# Side-chain changes in a minibinder against a DUF2325 domain-containing protein

The target was a DUF2325 domain-containing protein, or possibly one domain of it: MSVVIIGGNDRMISEYKQICKEYQCKAKVFTQMPGNLKGQIGNPDLLVLFTSTVSHKMINSALKEASKKNLSIARCHSASSTALKSILSDHFIVS

The starting minibinder had this sequence: MSERERKENLAKALEEAIEKFQKEGRPTYIPEGEVGVLIQPYRGRAQLWLVFEDGVEVFFPPNPKEVVEKAKEVLRRVREELQ

This is the structural model for those sequences.
Amino acid sequence: MSVVIIGGNDRMISEYKQICKEYQCKAKVFTQMPGNLKGQIGNPDLLVLFTSTVSHKMINSALKEASKKNLSIARCHSASSTALKSILSDHFIVS
Amino acid sequence: MSERERKENLAKALEEAIEKFQKEGRPTYIPEGEVGVLIQPYRGRAQLWLVFEDGVEVFFPPNPKEVVEKAKEVLRRVREELQ
Repeated sequence: MSVVIIGGNDRMISEYKQICKEYQCKAKVFTQMPGNLKGQIGNPDLLVLFTSTVSHKMINSALKEASKKNLSIARCHSASSTALKSILSDHFIVS
Repeated sequence: MSERERKENLAKALEEAIEKFQKEGRPTYIPEGEVGVLIQPYRGRAQLWLVFEDGVEVFFPPNPKEVVEKAKEVLRRVREELQ
């Protein structure tokens, strides 16, 4: 299982990855707009968008790429650990 | 962007997103100026996102048919406001 996370707090990247690992997910985290989002985003099972921490430009670019690639997109208003866990529990089974 | 322009762009985005989603049945994002519309199936349910410069509004209808009806409802209201 793989997840791409767009946005969030730079200081929480390791925590986001650890949370995803608990759900058997490999995570890529982009807290800033990468130069090659199309190539970097790949084909994850889920794209998580932390809308409170991203610019309109990042939101628009992420949604365009996810739509083109037919990816599931989860909106997360808060960049908190609790909000991320809630999204992952809705999509994946904790083991 | 003026309030009228925002509404005109939203109506365009909604109309195109509805048509494309009904045809293809997969995540459909239509940007129009500084607004955008996403319609997607989601975990057996569906979502409609209205993307603005200052935020995102998300609706959670129970299925893909209901999300189209919700999007058409929003489109109708926006068109009425433009008259």

Every structure and outcome described here was predicted by computation, and nothing was measured.

## The binder's strands and their surroundings

The first variant, K12→I/Q47→E/V68→I, ranked worse than the starting design, which remained the running best. Binder positions 12 and 68, in the first and second helices, made no lasting contact with the target before or after. Position 47, on the third strand, only grazed target I73 as either glutamine or glutamate. The contacts did not explain the decline.

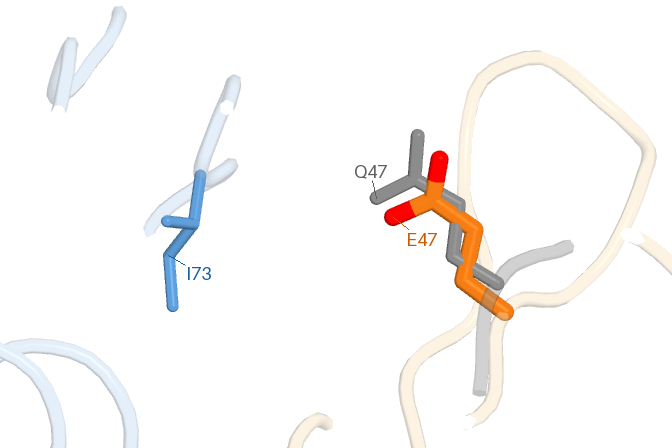
Binder change Q47→E beside target I73, with the old side chain in gray, the new one in orange and the target in blue. Throughout, dashed lines are the polar contacts of just the one model drawn; a bond that most other predictions lack is treated as absent in the text.

The changes E34→R/L38→T/R43→M made the design rank far worse. In the running best, loop residue E34 formed a backbone hydrogen bond with target H56, and L38 on the second strand rested against target I73. Binder R43, in another loop, lay against target D90 and H91 and hydrogen-bonded to the D90 backbone. The variant could not be placed reliably on the target, and no single change could be blamed.

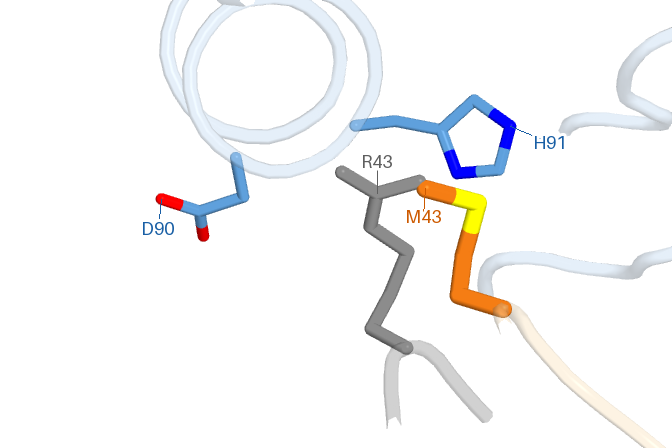
Binder change R43→M with target D90 and H91.

## The second strand, facing target I73 and H91

On its own, Y42→H ranked far worse. The tyrosine, on the binder's second strand, had pressed against target A74 and H91 and formed a hydrogen bond with H91. Histidine only brushed target I73 and H91, and binder P27 lost its contact with target N70. Although histidine is aromatic and can form hydrogen bonds, it was probably too short to stand in for tyrosine here.

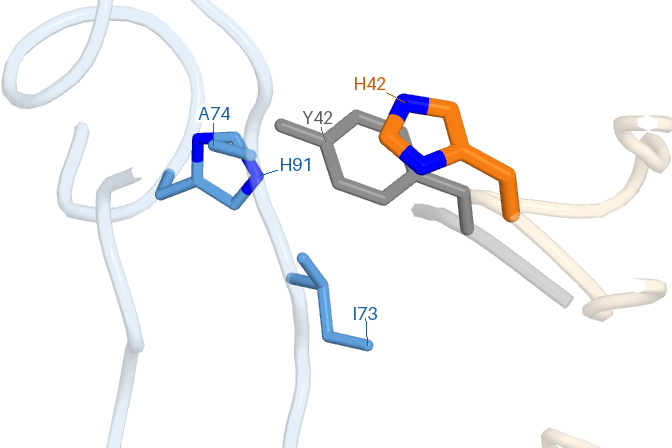
Binder change Y42→H with target I73, A74 and H91.

With L38→A, the design ranked worse. Leucine had leaned on target I73, whereas alanine met target L63. The hydrogen bond to the target's I73 backbone passed from binder Q40 to Q47, and binder R26 gained one to the backbone of target S67. Meanwhile, binder E34 lost its bond to target H56, and binder Y42 no longer nestled against target H91. Removing nonpolar bulk may have let the interface settle into a less favorable arrangement.

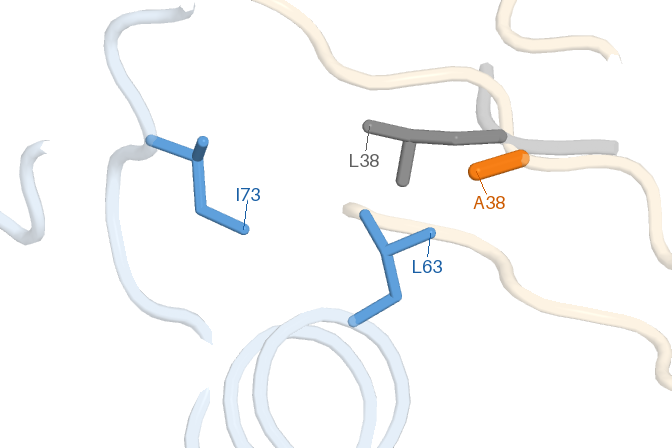
Binder change L38→A with target L63 and I73.

## The target's helices and the strand between them

The combination P27→Q/Y29→L/L38→F ranked far worse, and no dependable binding position emerged. Beforehand, loop residue P27 had touched target N70 and made a backbone hydrogen bond to target S67. Y29, on the binder's first strand, had lain along target helix residues N60, L63 and K64, with a hydrogen bond to N60 and a backbone one to S67. Binder L38 had contacted target I73. With all three replaced together, their effects could not be separated.

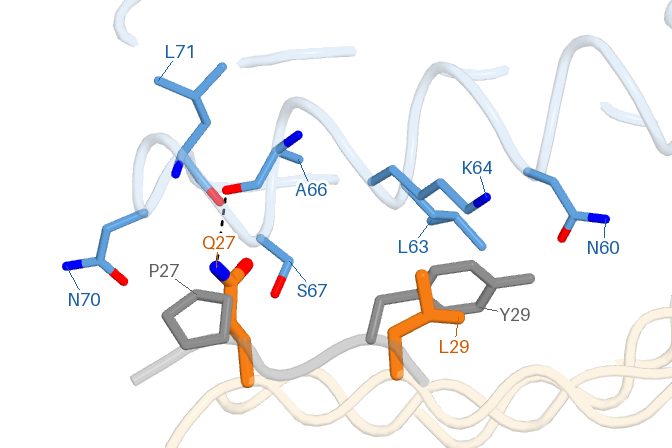
Binder changes Y29→L and P27→Q with target residues including N60, L63, K64, S67 and N70.

The variant Y42→F ranked worse than the running best. Phenylalanine kept the contact with target A74 and added I73, but gave up both the packing and the hydrogen bond with target H91. A new backbone hydrogen bond from binder V56 to target R75 was not enough to compensate. Because phenylalanine is tyrosine without its hydroxyl, the comparison suggested that this polar tip mattered.

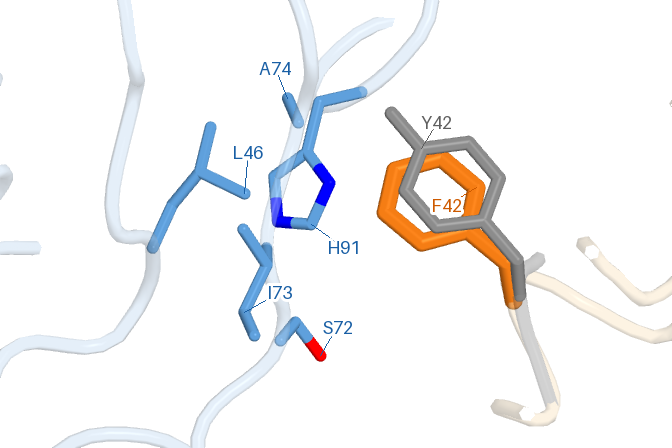
Binder change Y42→F with target L46, S72, I73, A74 and H91.

At the same position, Y42→L ranked far worse. Leucine made only glancing contact with target S72, I73 and H91, in place of tyrosine's close fit against A74 and H91 and its hydrogen bond. The backbone bond between binder V56 and target R75 appeared again. Since phenylalanine had cost less than leucine or histidine, a six-membered aromatic ring seemed to contribute something apart from the hydroxyl.

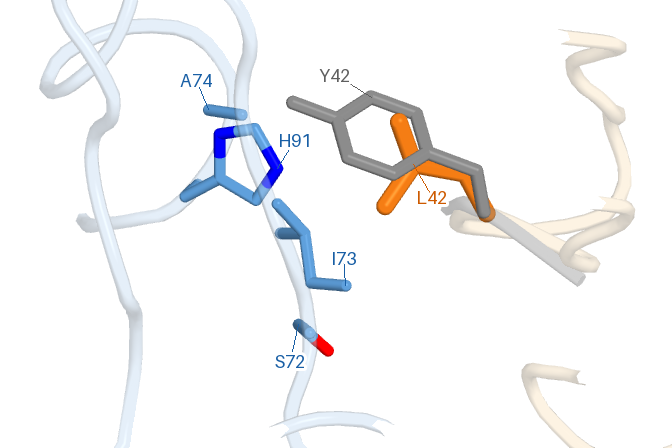
Binder change Y42→L with target S72, I73, A74 and H91.

A far worse ranking followed Y29→R/E34→Q/E53→G, and the binder's placement became too uncertain to assign new contacts. Binder E34 had bonded to target H56 through the backbone, while loop residue E53 had only skimmed H56. Exchanging the Y29 ring for a flexible, charged arginine beside target L63 and K64 was a plausible cause, though the other changes may also have contributed.

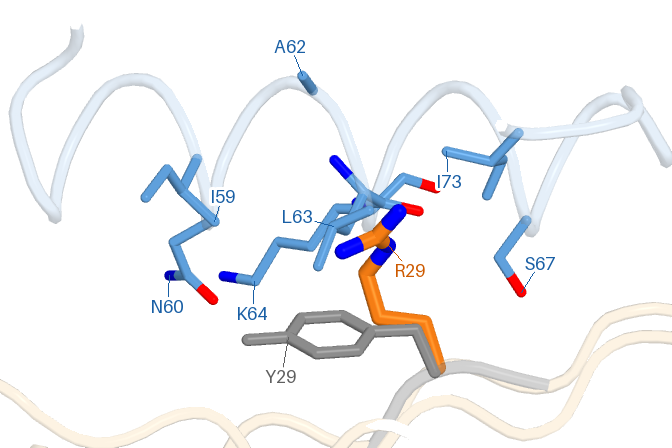
Binder change Y29→R, with the variant laid onto the earlier design's pose, near target residues including N60, L63, K64 and S67.

The variant R26→P/Y42→W/F52→N also ranked far worse, with no trustworthy model of the complex. In the running best, loop residue R26 rested on target N70, Y42 engaged target A74 and H91, and third-strand F52 made a backbone hydrogen bond to target H56. Proline restricts a loop, tryptophan needs more room than tyrosine, and asparagine suits strands less well than phenylalanine. Any of these could have been responsible.

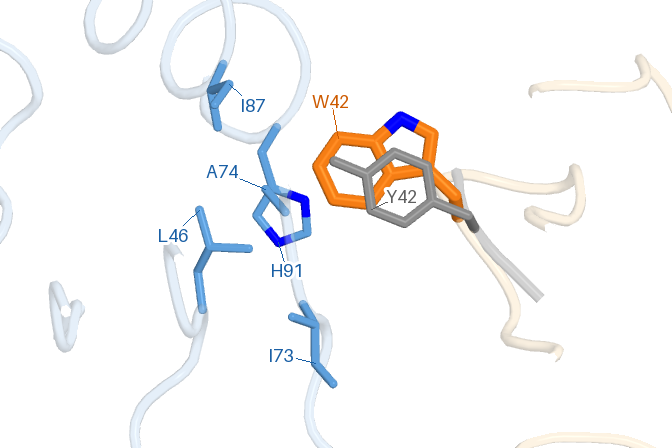
Binder change Y42→W with target L46, I73, A74, I87 and H91.

Made alone, Y29→V ranked far worse. Tyrosine had spanned target N60, L63 and K64 and bonded to N60 and S67, but with valine the binder found no convincing position. Valine generally suits a strand, so the likelier problem was its short reach and lack of a hydroxyl. This made the loss of Y29 a reasonable suspect in both earlier combinations that had replaced it.

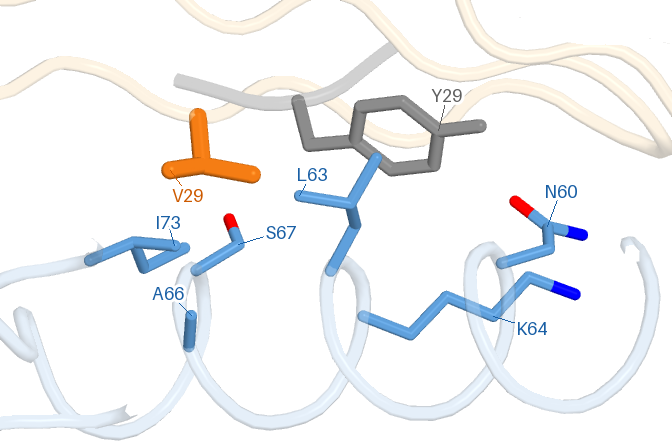
Binder change Y29→V with target N60, L63, K64, A66, S67 and I73.

## The target surface from L63 to I73

The single change L38→F ranked better and became the running best. Where leucine had reached only target I73, phenylalanine contacted L63, A66 and I73. The larger ring appeared to fill a nonpolar patch between the target's helix and strand, consistent with the poorer showing of alanine. The same change had been part of a far worse variant, where its benefit was apparently masked by its companions.

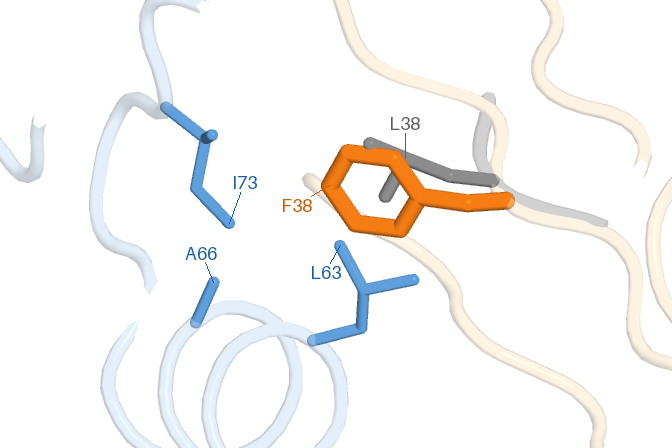
Binder change L38→F with target L63, A66 and I73.

Added to the F38 design, P27→V/E32→L/E53→S ranked better, and all three changes were carried forward. Binder V27 kept proline's contact with target N70 and its backbone hydrogen bond to S67. It also settled against target A66 and S67 and gained a backbone bond to N70. Unlike proline, valine has a backbone NH and allows a loop more freedom, which may have helped. Binder position 32 still had no persistent target contact, and position 53 still only grazed target H56. The contacts pointed toward V27, but no variant isolated it.

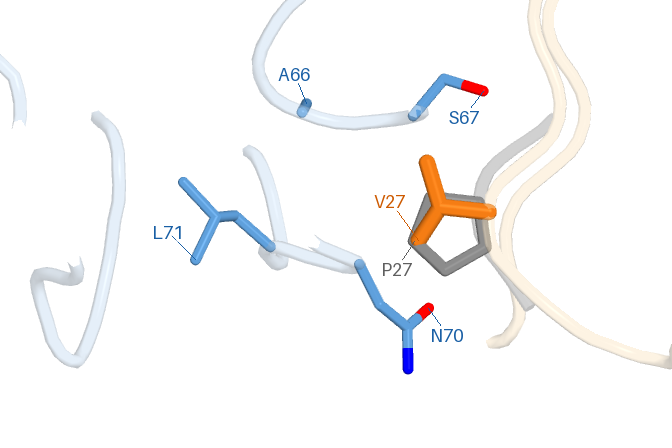
Binder change P27→V with target A66, S67, N70 and L71.

## In and around the binder's contact face

Next, P41→K ranked worse than the running best. The proline, on the second strand between binder Q40 and Y42, had no sustained contact with the target, and lysine merely brushed target S72. Proline may have helped position its neighbors, but the contacts offered no clear explanation.

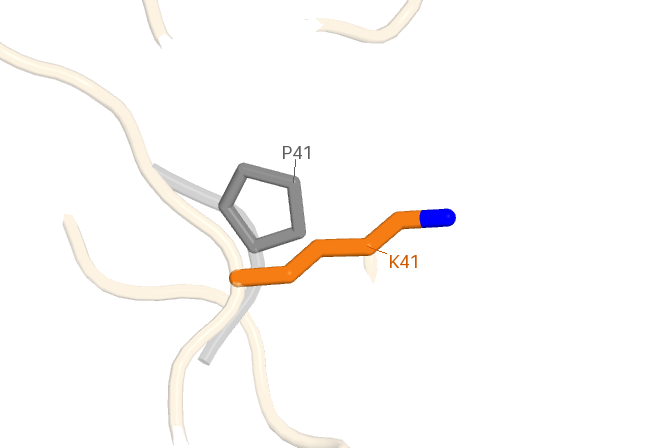
Binder change P41→K, with no target residue near enough to be drawn.

With I30→V, the design ranked worse. Neither side chain at this first-strand position engaged the target consistently, yet binder Y42 lost its contact with target A74. Valine is one carbon smaller than isoleucine, so altered packing within the binder might have been passed on to the interface.

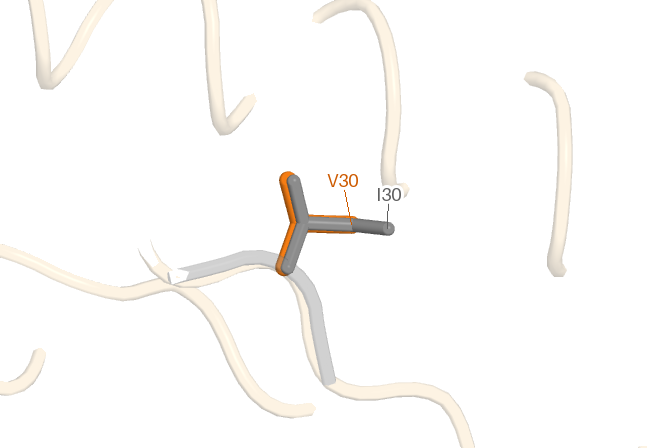
Binder change I30→V, with no target residue within drawing range.

Together, F38→Y/F52→Q/V56→T ranked far worse. Binder Y38 retained the contacts with target L63 and I73 and added S67. Q52 only skimmed target H56, losing the backbone hydrogen bond of F52, while T56 on the fourth strand sat against target I59 as valine had. Elsewhere, new hydrogen bonds formed to target N60 and L71, but binder R26 lost target N70, and binder V27 lost its contact with target A66 and its bond to S67. All three changes made nonpolar side chains more polar, which may have disturbed the fit, although their separate shares remained unknown.

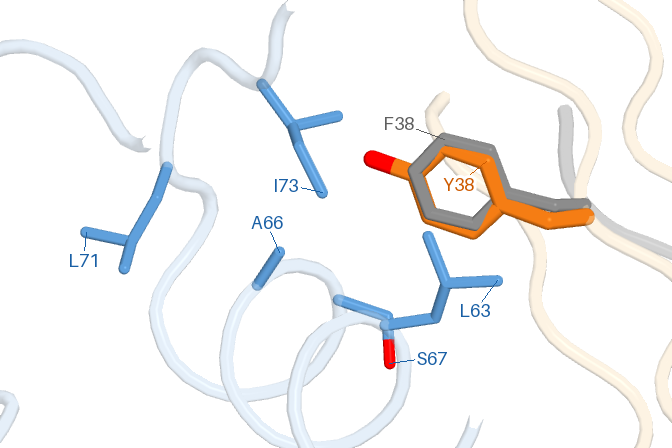
Binder change F38→Y with target L63, A66, S67, L71 and I73.

The variant V68→I ranked better and took over as the running best. This position in the binder's second helix had no stable target contact with either residue, so the interface did not explain the gain. The extra carbon may have improved the binder's own packing. The change had also appeared in the first variant, which ranked worse, but there it came with two others and on a different background.

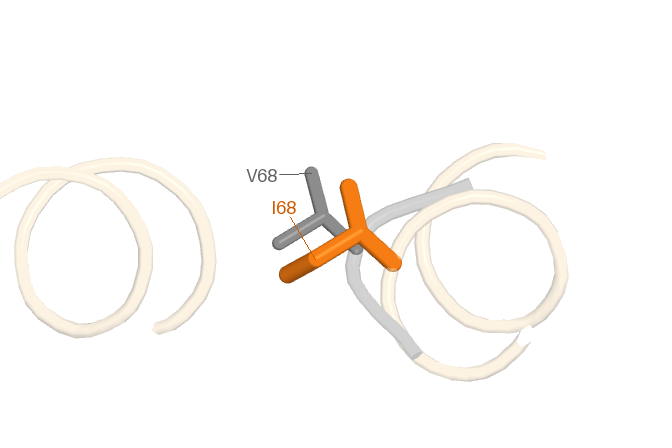
Binder change V68→I, with no target residue close enough to show.

## The whole interface

The best design overall carried P27→V/E32→L/L38→F/E53→S/V68→I. It ranked far better than the start, and its interface was predicted with confidence.

Its sequence was: MSERERKENLAKALEEAIEKFQKEGRVTYIPLGEVGVFIQPYRGRAQLWLVFSDGVEVFFPPNPKEVIEKAKEVLRRVREELQ

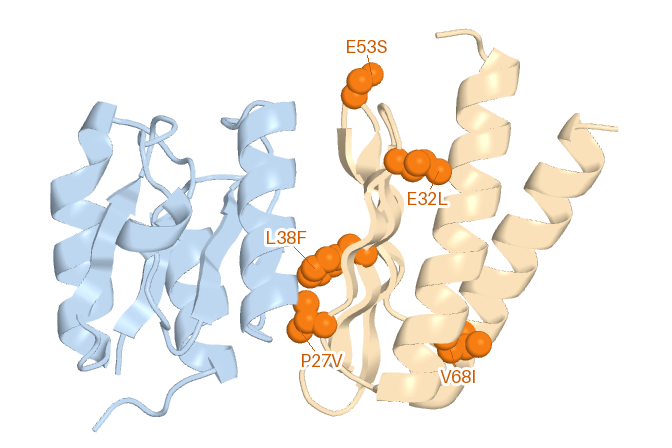
The whole final complex, with the target in pale blue, the binder in pale orange and the side chains that differ from the start as orange spheres.

## What this target wants from a binder

The predictions favored aromatic side chains presented on the binder's strands. Position 29 called for tyrosine, lying along target N60, L63 and K64 and hydrogen-bonding to N60. Position 42 also did best with tyrosine, which packed against target A74 and H91 and bonded to H91. At position 38, phenylalanine covered target L63, A66 and I73 and outranked both leucine and alanine. Binder W49 lay against target L49, L63, I73 and R75, although its importance was never tested by a change.

Around these rings, the favored design made hydrogen bonds involving the backbone: binder V27 to target S67 and N70, Q40 to target I73, R43 to target D90, and F52 to target H56. Binder R26 and V56 added contacts with target N70 and I59, respectively. Support for valine at position 27 came only in combination with L32 and S53. Outside the direct contacts, the predictions preferred isoleucine to valine at binder positions 30 and 68, and proline to lysine at 41.

For better predicted binding, the changes to avoid were replacing Y29 or Y42, shrinking the side chain at 38, and making positions 38, 52 and 56 more polar all at once.